# Designing a minibinder for the ASCH domain-containing protein from Micrococcales

Target sequence: MTEQPVIPDGTQDTRIADFWDAARGHLGWGKLDPVMGETVDGAVAPPAWSFGADPVTADALLELVLAGRKTATSTALAELTAADAPLPRVGDVSIVLDSHGDPRALLRTTAVEVVPFDAVDAEHAAAEGEGDLAAWRSEHEAVWRRSLGDAAFSPTTDVVTERFELVYPTTGAAPAVD

Starting binder sequence: SAEELLAKIEAIEGALERLLPYILEQFANGKIDDEEFERDFRLYQFLYIQMERFMREYAKALREEQ

Computed backbone of the complex, before any changes:
């Protein structure tokens, strides 16, 4: 389908706010609201994003995260530079949306490295949850040759590897349905 | 808007300034244990990171107005 559904911003904002309220409650941070003073609590939701891919792939990756099988991701450094985006930092918290724009996961970044494509190791590839190192290399080379251009990709292309933990919902709990 | 972002930045600054001595006092007085201290300190870290994000967005907004 060449058209994408358009979700009104207010409706999505409400769903993200509701998810963030539930996640904050799980984290136990509400008890500090009086100390923070004027309402900084829920007004400062973390950034929300979705895995960059077609809707089917994005949802599949998210399901791996929710199942506890995906605890890492990779981005080409050039992609961040092109988006004028900073490197992820340890301690970053973010909300992952599914292909319908619904918030489904709260993540915390636990490690960040910048390494050449050739230096990505089997432990990282396994943590991405999609196969072994050979599969990881084949898949990501194809993706980055397409997105960065064949001339811009090489075995020494800088890759940002990021580890994360699923903070909410907890592993083994029923997924949030709303 | 740049004005809304600046207001958020200032509010977060104030919250950070209040949170740190409070959390330290609670921990030093044994009112929270190590696990609770870590949980509360994670809120401090979260707010700090949001403030940095808003500062970058604020600078970007000012450029676009020029």
């Amino acid at each position: 389908m060449t058209e994408q559904p358009v979700i009104p911003d207010g409706t999505q904002d409400t769903r993200i706010a509701d998810f963030w309220d539930a996640a904050r409650g799980h984290l136990g941070w509400g008890k500090l609201d009086p100390v923070m003073g004027e309402t900084v609590d829920g007004a400062v939701a973390p950034p929300a994003w979705s895995f960059g891919a077609d809707p089917v792939t994005a949802d599949a990756l998210l399901e791996l995260v929710l199942a506890g099988r995906k605890t890492a991701t990779s981005t080409a450094l050039a992609e961040l530079t092109a988006a004028d985006a900073p490197l992820p930092r340890v301690g970053d918290v973010s909300i992952v949306l599914d292909s319908h724009g619904d918030p489904r996961a709260l993540l915390r970044t636990t490690a960040v490295e910048v390494v050449p494509f050739d230096a990505v190791d089997a432990e990282h590839a396994a943590a991405e949850g999609e196969g072994d190192l050979a599969a990881w290399r084949s898949e990501h080379e194809a993706v980055w040759r397409r997105s960065l251009g064949d001339a811009a990709f090489s075995p020494t292309t800088d890759v940002v590897t990021e580890r994360f933990e699923l903070v909410y919902p907890t592993t083994g709990a029923a997924p949030a349905v709303d | 808007s740049a004005e809304e972002l600046l207001a958020k930045i200032e509010a977060i600054e104030g919250a950070l300034e209040r949170l740190l001595p409070y959390i330290l006092e609670q921990f030093a007085n044994g009112k929270i244990d190590d696990e609770e201290f870590e949980r509360d300190f994670r809120l401090y870290q979260f707010l700090y990171i949001q403030m940095e994000r808003f500062m970058r967005e604020y600078a970007k907004a000012l450029r676009e107005e020029q």

Every structure and every effect on binding described here is computed, not measured in an experiment.

## Helix 2 and the target's Arg108 and Met36

Q: How would you characterise the impact of the binder replacement p.Arg42Gln on the bound state?

A: The bound state is predicted to be stabilised. Arg42, on helix 2, presses against the target's Arg108, bringing two positive charges together. Neutral Gln42 hydrogen-bonds to it instead, plausibly turning repulsion into attraction. Farther along, binder Arg56 gains contact with target Pro86, and binder Lys60 a salt bridge with target Asp84. This variant becomes the reference, the best design so far, on which trials are built and judged.

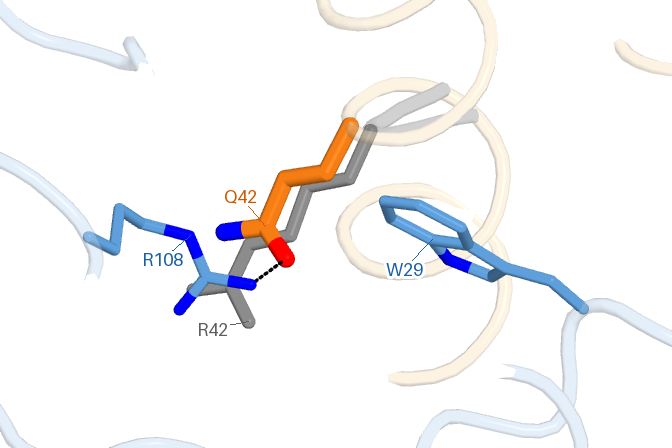
The p.Arg42Gln site, with the old side chain gray, the new one orange, and target Trp29 and Arg108 blue. Throughout, dashed lines are the polar contacts of just the one model drawn; the text counts only contacts that most of the models share.

Q: Would you keep the p.Gln42Glu/p.Leu47Pro variant or drop it?

A: Drop it; predicted binding suffers badly. No reliable bound arrangement emerges, so the reasons are conjecture. Proline may distort helix 2 where Leu47 rests on target Met36 and Val40, but the glutamate's share cannot be separated.

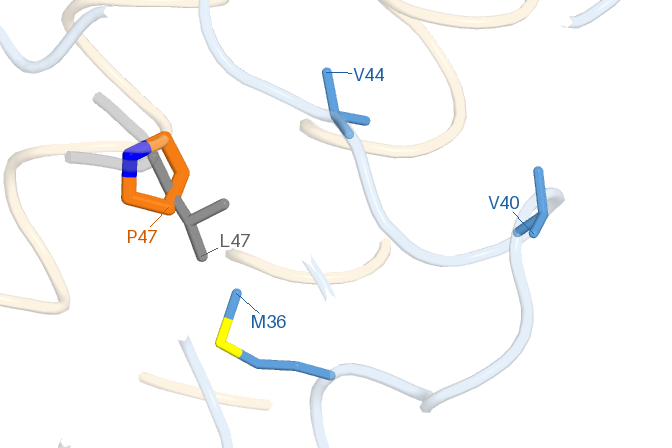
The p.Leu47Pro site, with target Met36, Val40 and Val44.

## Around the target's Trp29 and Val44

Q: Pick the word for the p.Ala11Phe/p.Leu43Val variant's binding: stronger or weaker?

A: Stronger, in the prediction. On helix 1, Ala11 only grazes a target loop, whereas Phe11 spreads over its Gly37, Thr39, Val40 and Val44. On helix 2, the smaller Val43 keeps target Trp29 and Leu32 but lets go of Met36. The ring's added coverage is a plausible cause, though this trial does not isolate it. Both replacements enter the reference.

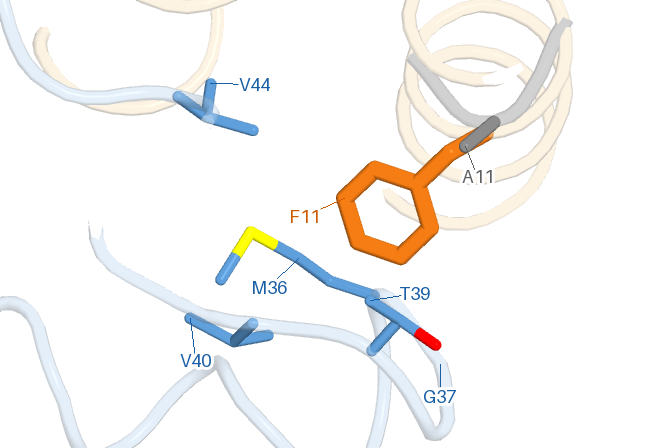
The p.Ala11Phe site, with target Gly37, Thr39, Val40 and Val44.

Q: If p.Lys8Met/p.Phe46Glu were adopted, would it be worth keeping?

A: No, predicted binding declines steeply, and the binder cannot be placed with confidence. Its Lys8 has no lasting contact to lose, but Phe46 nestles among target Trp20, Trp29, Val44, Pro46 and Val93. Burying a charge in that hydrophobic pocket would probably be costly.

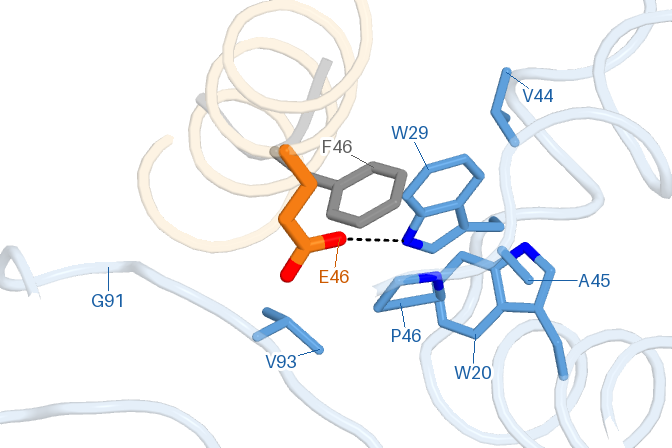
The p.Phe46Glu site, with target Trp20, Trp29, Val44, Pro46 and Val93.

## The target's loops near Pro86 and Gly37

Q: What's the verdict on p.Glu4Ser/p.Arg56Lys?

A: Neutral. Modelled binding is about unchanged, and the reference stands. Binder Ser4 merely brushes target Asp41. Lys56 gives up the arginine's salt bridge to target Asp84 and most of its contact with Pro86, suggesting that these contribute little.

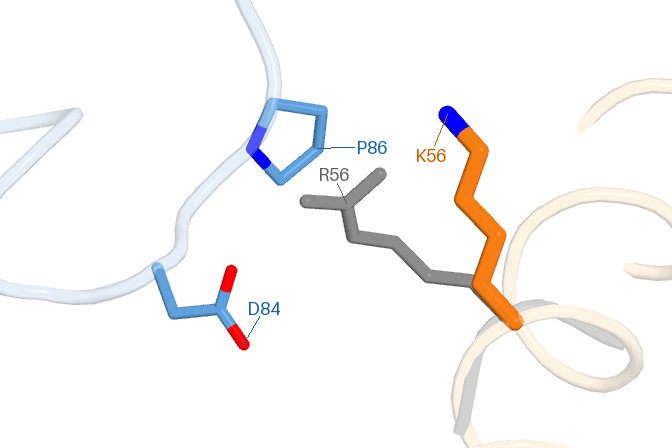
The p.Arg56Lys site, with target Asp84 and Pro86.

Q: How does p.Phe11Tyr/p.Arg53Glu affect the bound state?

A: Its computed stability is essentially unaltered, so neither replacement is kept. Tyr11 retains most of the ring's packing and hydrogen-bonds to the backbone of target Gly37. Glu53 loses the arginine's hydrogen bond to the target's Ala45 backbone and its contact with Pro47. Gain and loss may cancel, or both may be small.

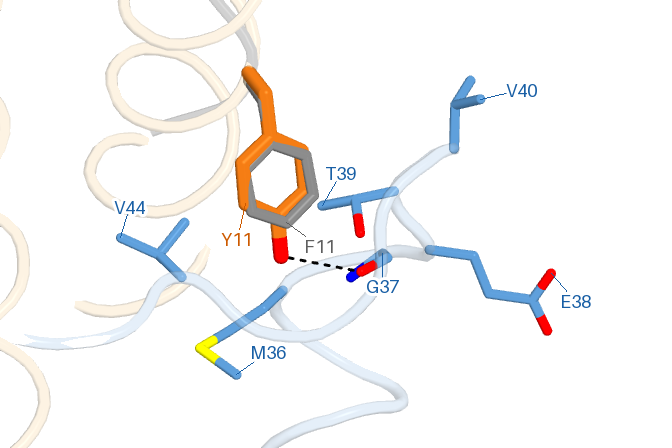
The p.Phe11Tyr site, with target Gly37, Thr39 and Val44.

Q: Would you keep p.Ile49Arg/p.Met51Lys or drop it?

A: Keep it; predicted binding improves, and both replacements join the reference. On helix 2, Ile49 simply leans on target Asp92, whereas Arg49 forms a salt bridge with it. That pairing may outweigh lying against the target's positive Arg89. Binder position 51 makes no stable contact either way, while Lys60 adds packing and a backbone hydrogen bond at target Asp84.

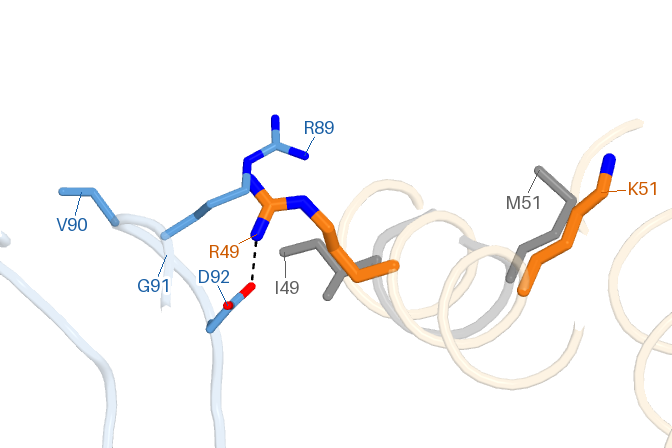
The p.Ile49Arg/p.Met51Lys sites, with target Arg89 and Asp92.

## The binder's aromatic contacts

Q: Is binding stronger or weaker with p.Phe11Ala/p.Phe46Tyr?

A: Far weaker, as modelled. Ala11 cannot cover the target's loop as the ring does. Tyr46 still meets target Trp29 and Val93 and reaches Asp92, but loses Trp20, Val44, Ala45 and Pro46. Two patches erode together, so neither replacement takes sole blame.

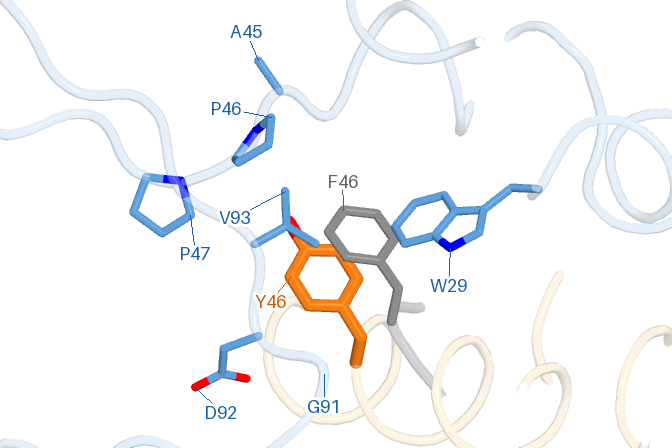
The p.Phe46Tyr site, with target Trp29, Asp92 and Val93.

Q: Would p.Phe11Ala/p.Arg39Gln be worth keeping for binding purposes?

A: No, binding is predicted to decline. Gln39 removes a positive charge near target Lys31, but also a contact with Gly28. Any relief seems too small to repay the lost packing of binder Phe11 on target Gly37, Glu38, Thr39 and Val44.

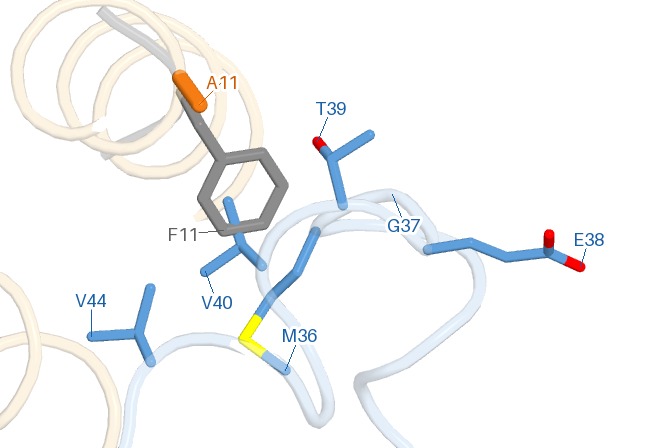
The p.Phe11Ala site, with target Gly37, Glu38, Thr39 and Val44.

Q: What's the verdict on p.Phe11Tyr/p.Val43Tyr?

A: Neutral. Predicted binding hardly moves, and the reference stays. Tyr11 again hydrogen-bonds to the target's Gly37 backbone, and Tyr43 reaches target Met36 as well as Trp29 and Leu32. Both rings appear tolerated, but extra contacts need not bring a gain.

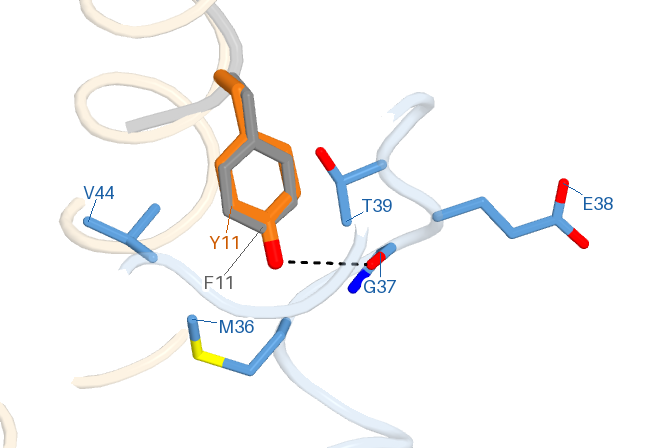
The p.Phe11Tyr site, with target Met36, Gly37, Thr39 and Val44.

Q: How would you characterise the impact of p.Phe11Leu/p.Phe46Tyr?

A: The modelled bound state is greatly destabilised. Leu11 only skims the target's loop, so hydrophobicity alone may not substitute for a ring. Tyr46 keeps much of the pocket this time and hydrogen-bonds to the target's Val44 backbone. Burying its hydroxyl may still cost more than that bond returns.

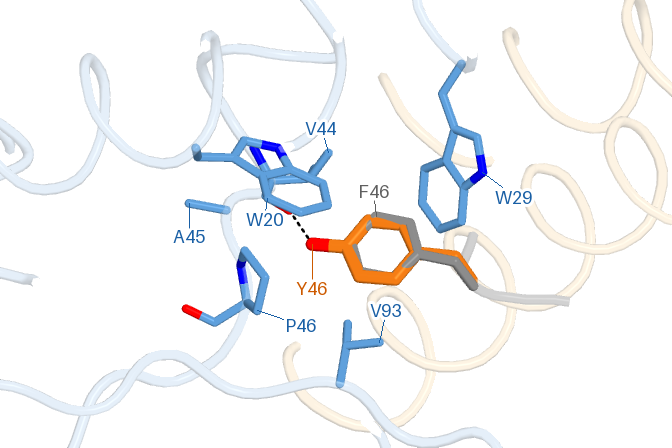
The p.Phe46Tyr site, with target Trp20, Trp29, Val44 and Val93.

## Along the face of helix 2

Q: Would you keep or drop p.Arg39Ser/p.Glu52Asp?

A: Drop it; computed binding suffers greatly. Ser39 loses touch with target Gly28. Asp52 keeps glutamate's charge but loses the salt bridge to target Arg89, presumably because it is one carbon shorter. Binder Phe46 also slips from target Trp20, Val44 and Ala45.

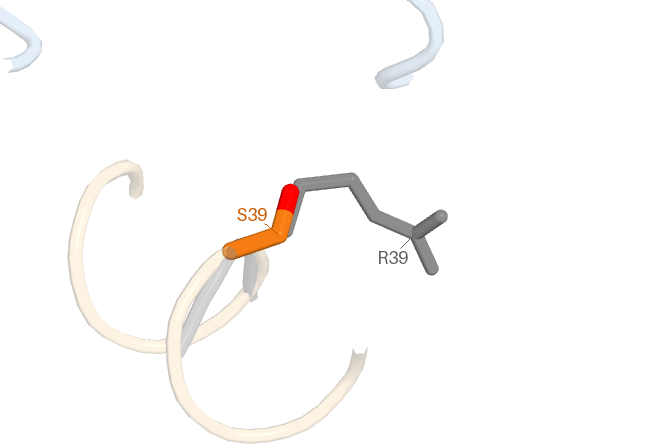
The p.Arg39Ser site, with the old binder laid onto the new pose and no target residue near enough to draw.

Q: Which word fits binding with p.Gln42Leu/p.Leu47Ile: stronger or weaker?

A: Weaker, by a large predicted margin. Binder position 42 trades its current contact, target Trp29, for Val90, while Ile47 keeps target Met36 and adds Trp29. Binder Phe46 loses target Ala45, and Lys60 its backbone hydrogen bond to target Asp84. These modest shifts do not readily explain so large a fall.

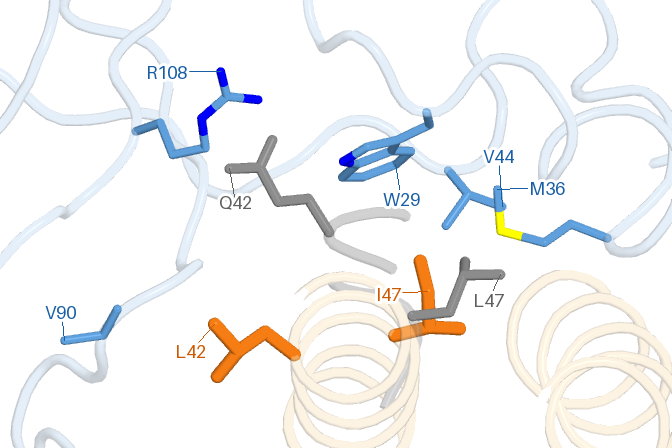
The p.Gln42Leu/p.Leu47Ile sites, with target Trp29, Met36 and Val90.

Q: If p.Glu52Gln were adopted, would it be worth keeping?

A: No, expected binding declines sharply. Glutamine is about glutamate's size but uncharged, and the salt bridge to target Arg89 disappears. Binder Phe46 again loses target Trp20 and Val44. Because this replacement comes alone, it suggests that the bridge helps seat helix 2 over the pocket.

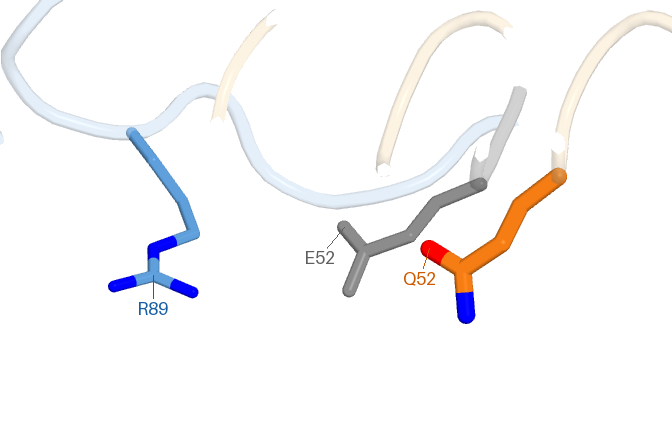
The p.Glu52Gln site, with target Arg89.

## The target's helical patch around Leu32 and Met36

Q: What's the verdict on p.Leu19Arg/p.Asp40Asn?

A: Unfavourable, with much weaker predicted binding and no trustworthy model of the complex. In the reference, binder Leu19 lies on target Leu32, Val35 and Met36, and binder Asp40 also touches Leu32. Arginine's charge probably suits this oily surface poorly, though Asn40 may contribute.

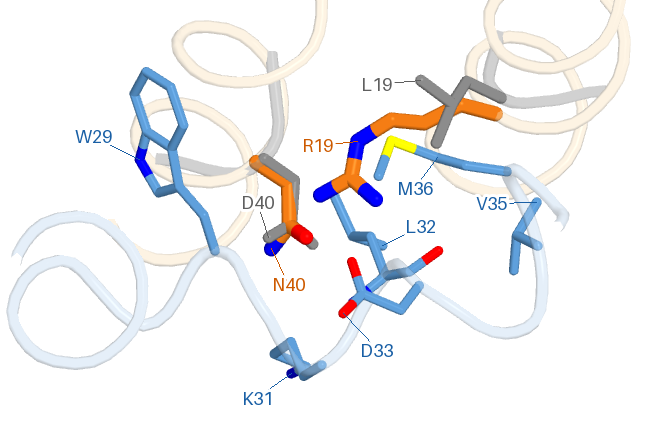
The p.Leu19Arg/p.Asp40Asn variant laid onto the reference's pose, with target Lys31, Leu32, Val35 and Met36.

Q: What does p.Phe11Ala/p.Val43Phe do to the bound state?

A: It is predicted to destabilise it. Phe43 adds target Met36, but Ala11 surrenders the loop packing, and binder Phe46 loses target Val44 and Ala45. Every trial removing the ring at position 11 fares worse, which points to its value, although each carries a second replacement.

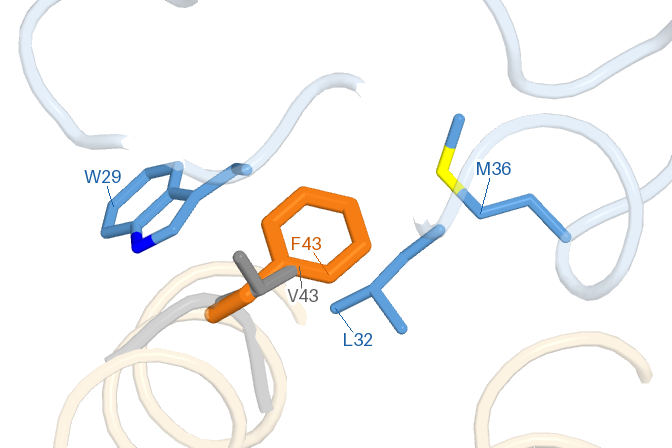
The p.Val43Phe site, with target Trp29, Leu32 and Met36.

Q: Would you keep the p.Phe46Trp/p.Leu47Tyr variant or drop it?

A: Drop it; modelled binding suffers. Trp46 gains target Asp92 but loses Trp20 and Ala45, while Tyr47 adds target Trp29 and Val44. The salt bridge from binder Glu52 to target Arg89 breaks, perhaps because the bulkier pair displaces helix 2.

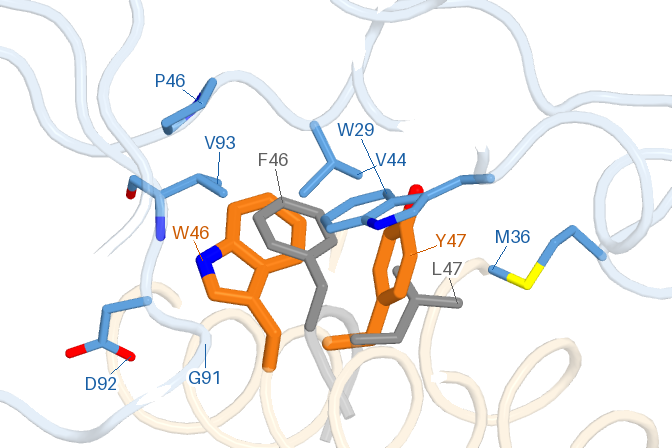
The p.Phe46Trp/p.Leu47Tyr sites, with target Trp29, Met36, Val44 and Asp92.

## The whole interface

The best design carries p.Ala11Phe/p.Arg42Gln/p.Leu43Val/p.Ile49Arg/p.Met51Lys. Its interface is confidently modelled, and its predicted binding is far better than the starting binder's.

Final sequence: SAEELLAKIEFIEGALERLLPYILEQFANGKIDDEEFERDFQVYQFLYRQKERFMREYAKALREEQ

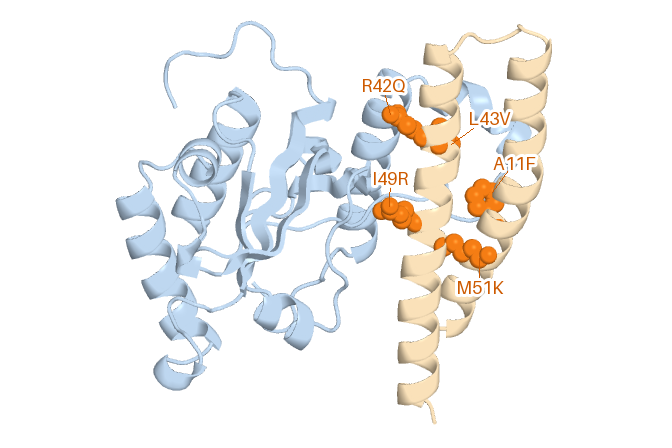
The final complex, with the target pale blue, the binder pale orange, and side chains that differ from the start as orange spheres.

The predictions favour a hydrophobic centre: binder Phe46 in the pocket at target Trp20 and Trp29, phenylalanine or tyrosine at position 11 over the target's Gly37 loop, and leucines at 19 and 47 against target Met36. Binder position 43 appears to accept varied sizes. Around that centre they favour binder Glu52 paired with target Arg89, Arg49 with target Asp92, and neutral Gln42 rather than arginine near target Arg108.

They disfavour neutralising binder Glu52. On the less certain evidence of paired replacements, they also disfavour shortening it, removing the ring at 11, putting charge at 19 or 46, enlarging Phe46, and placing proline within helix 2.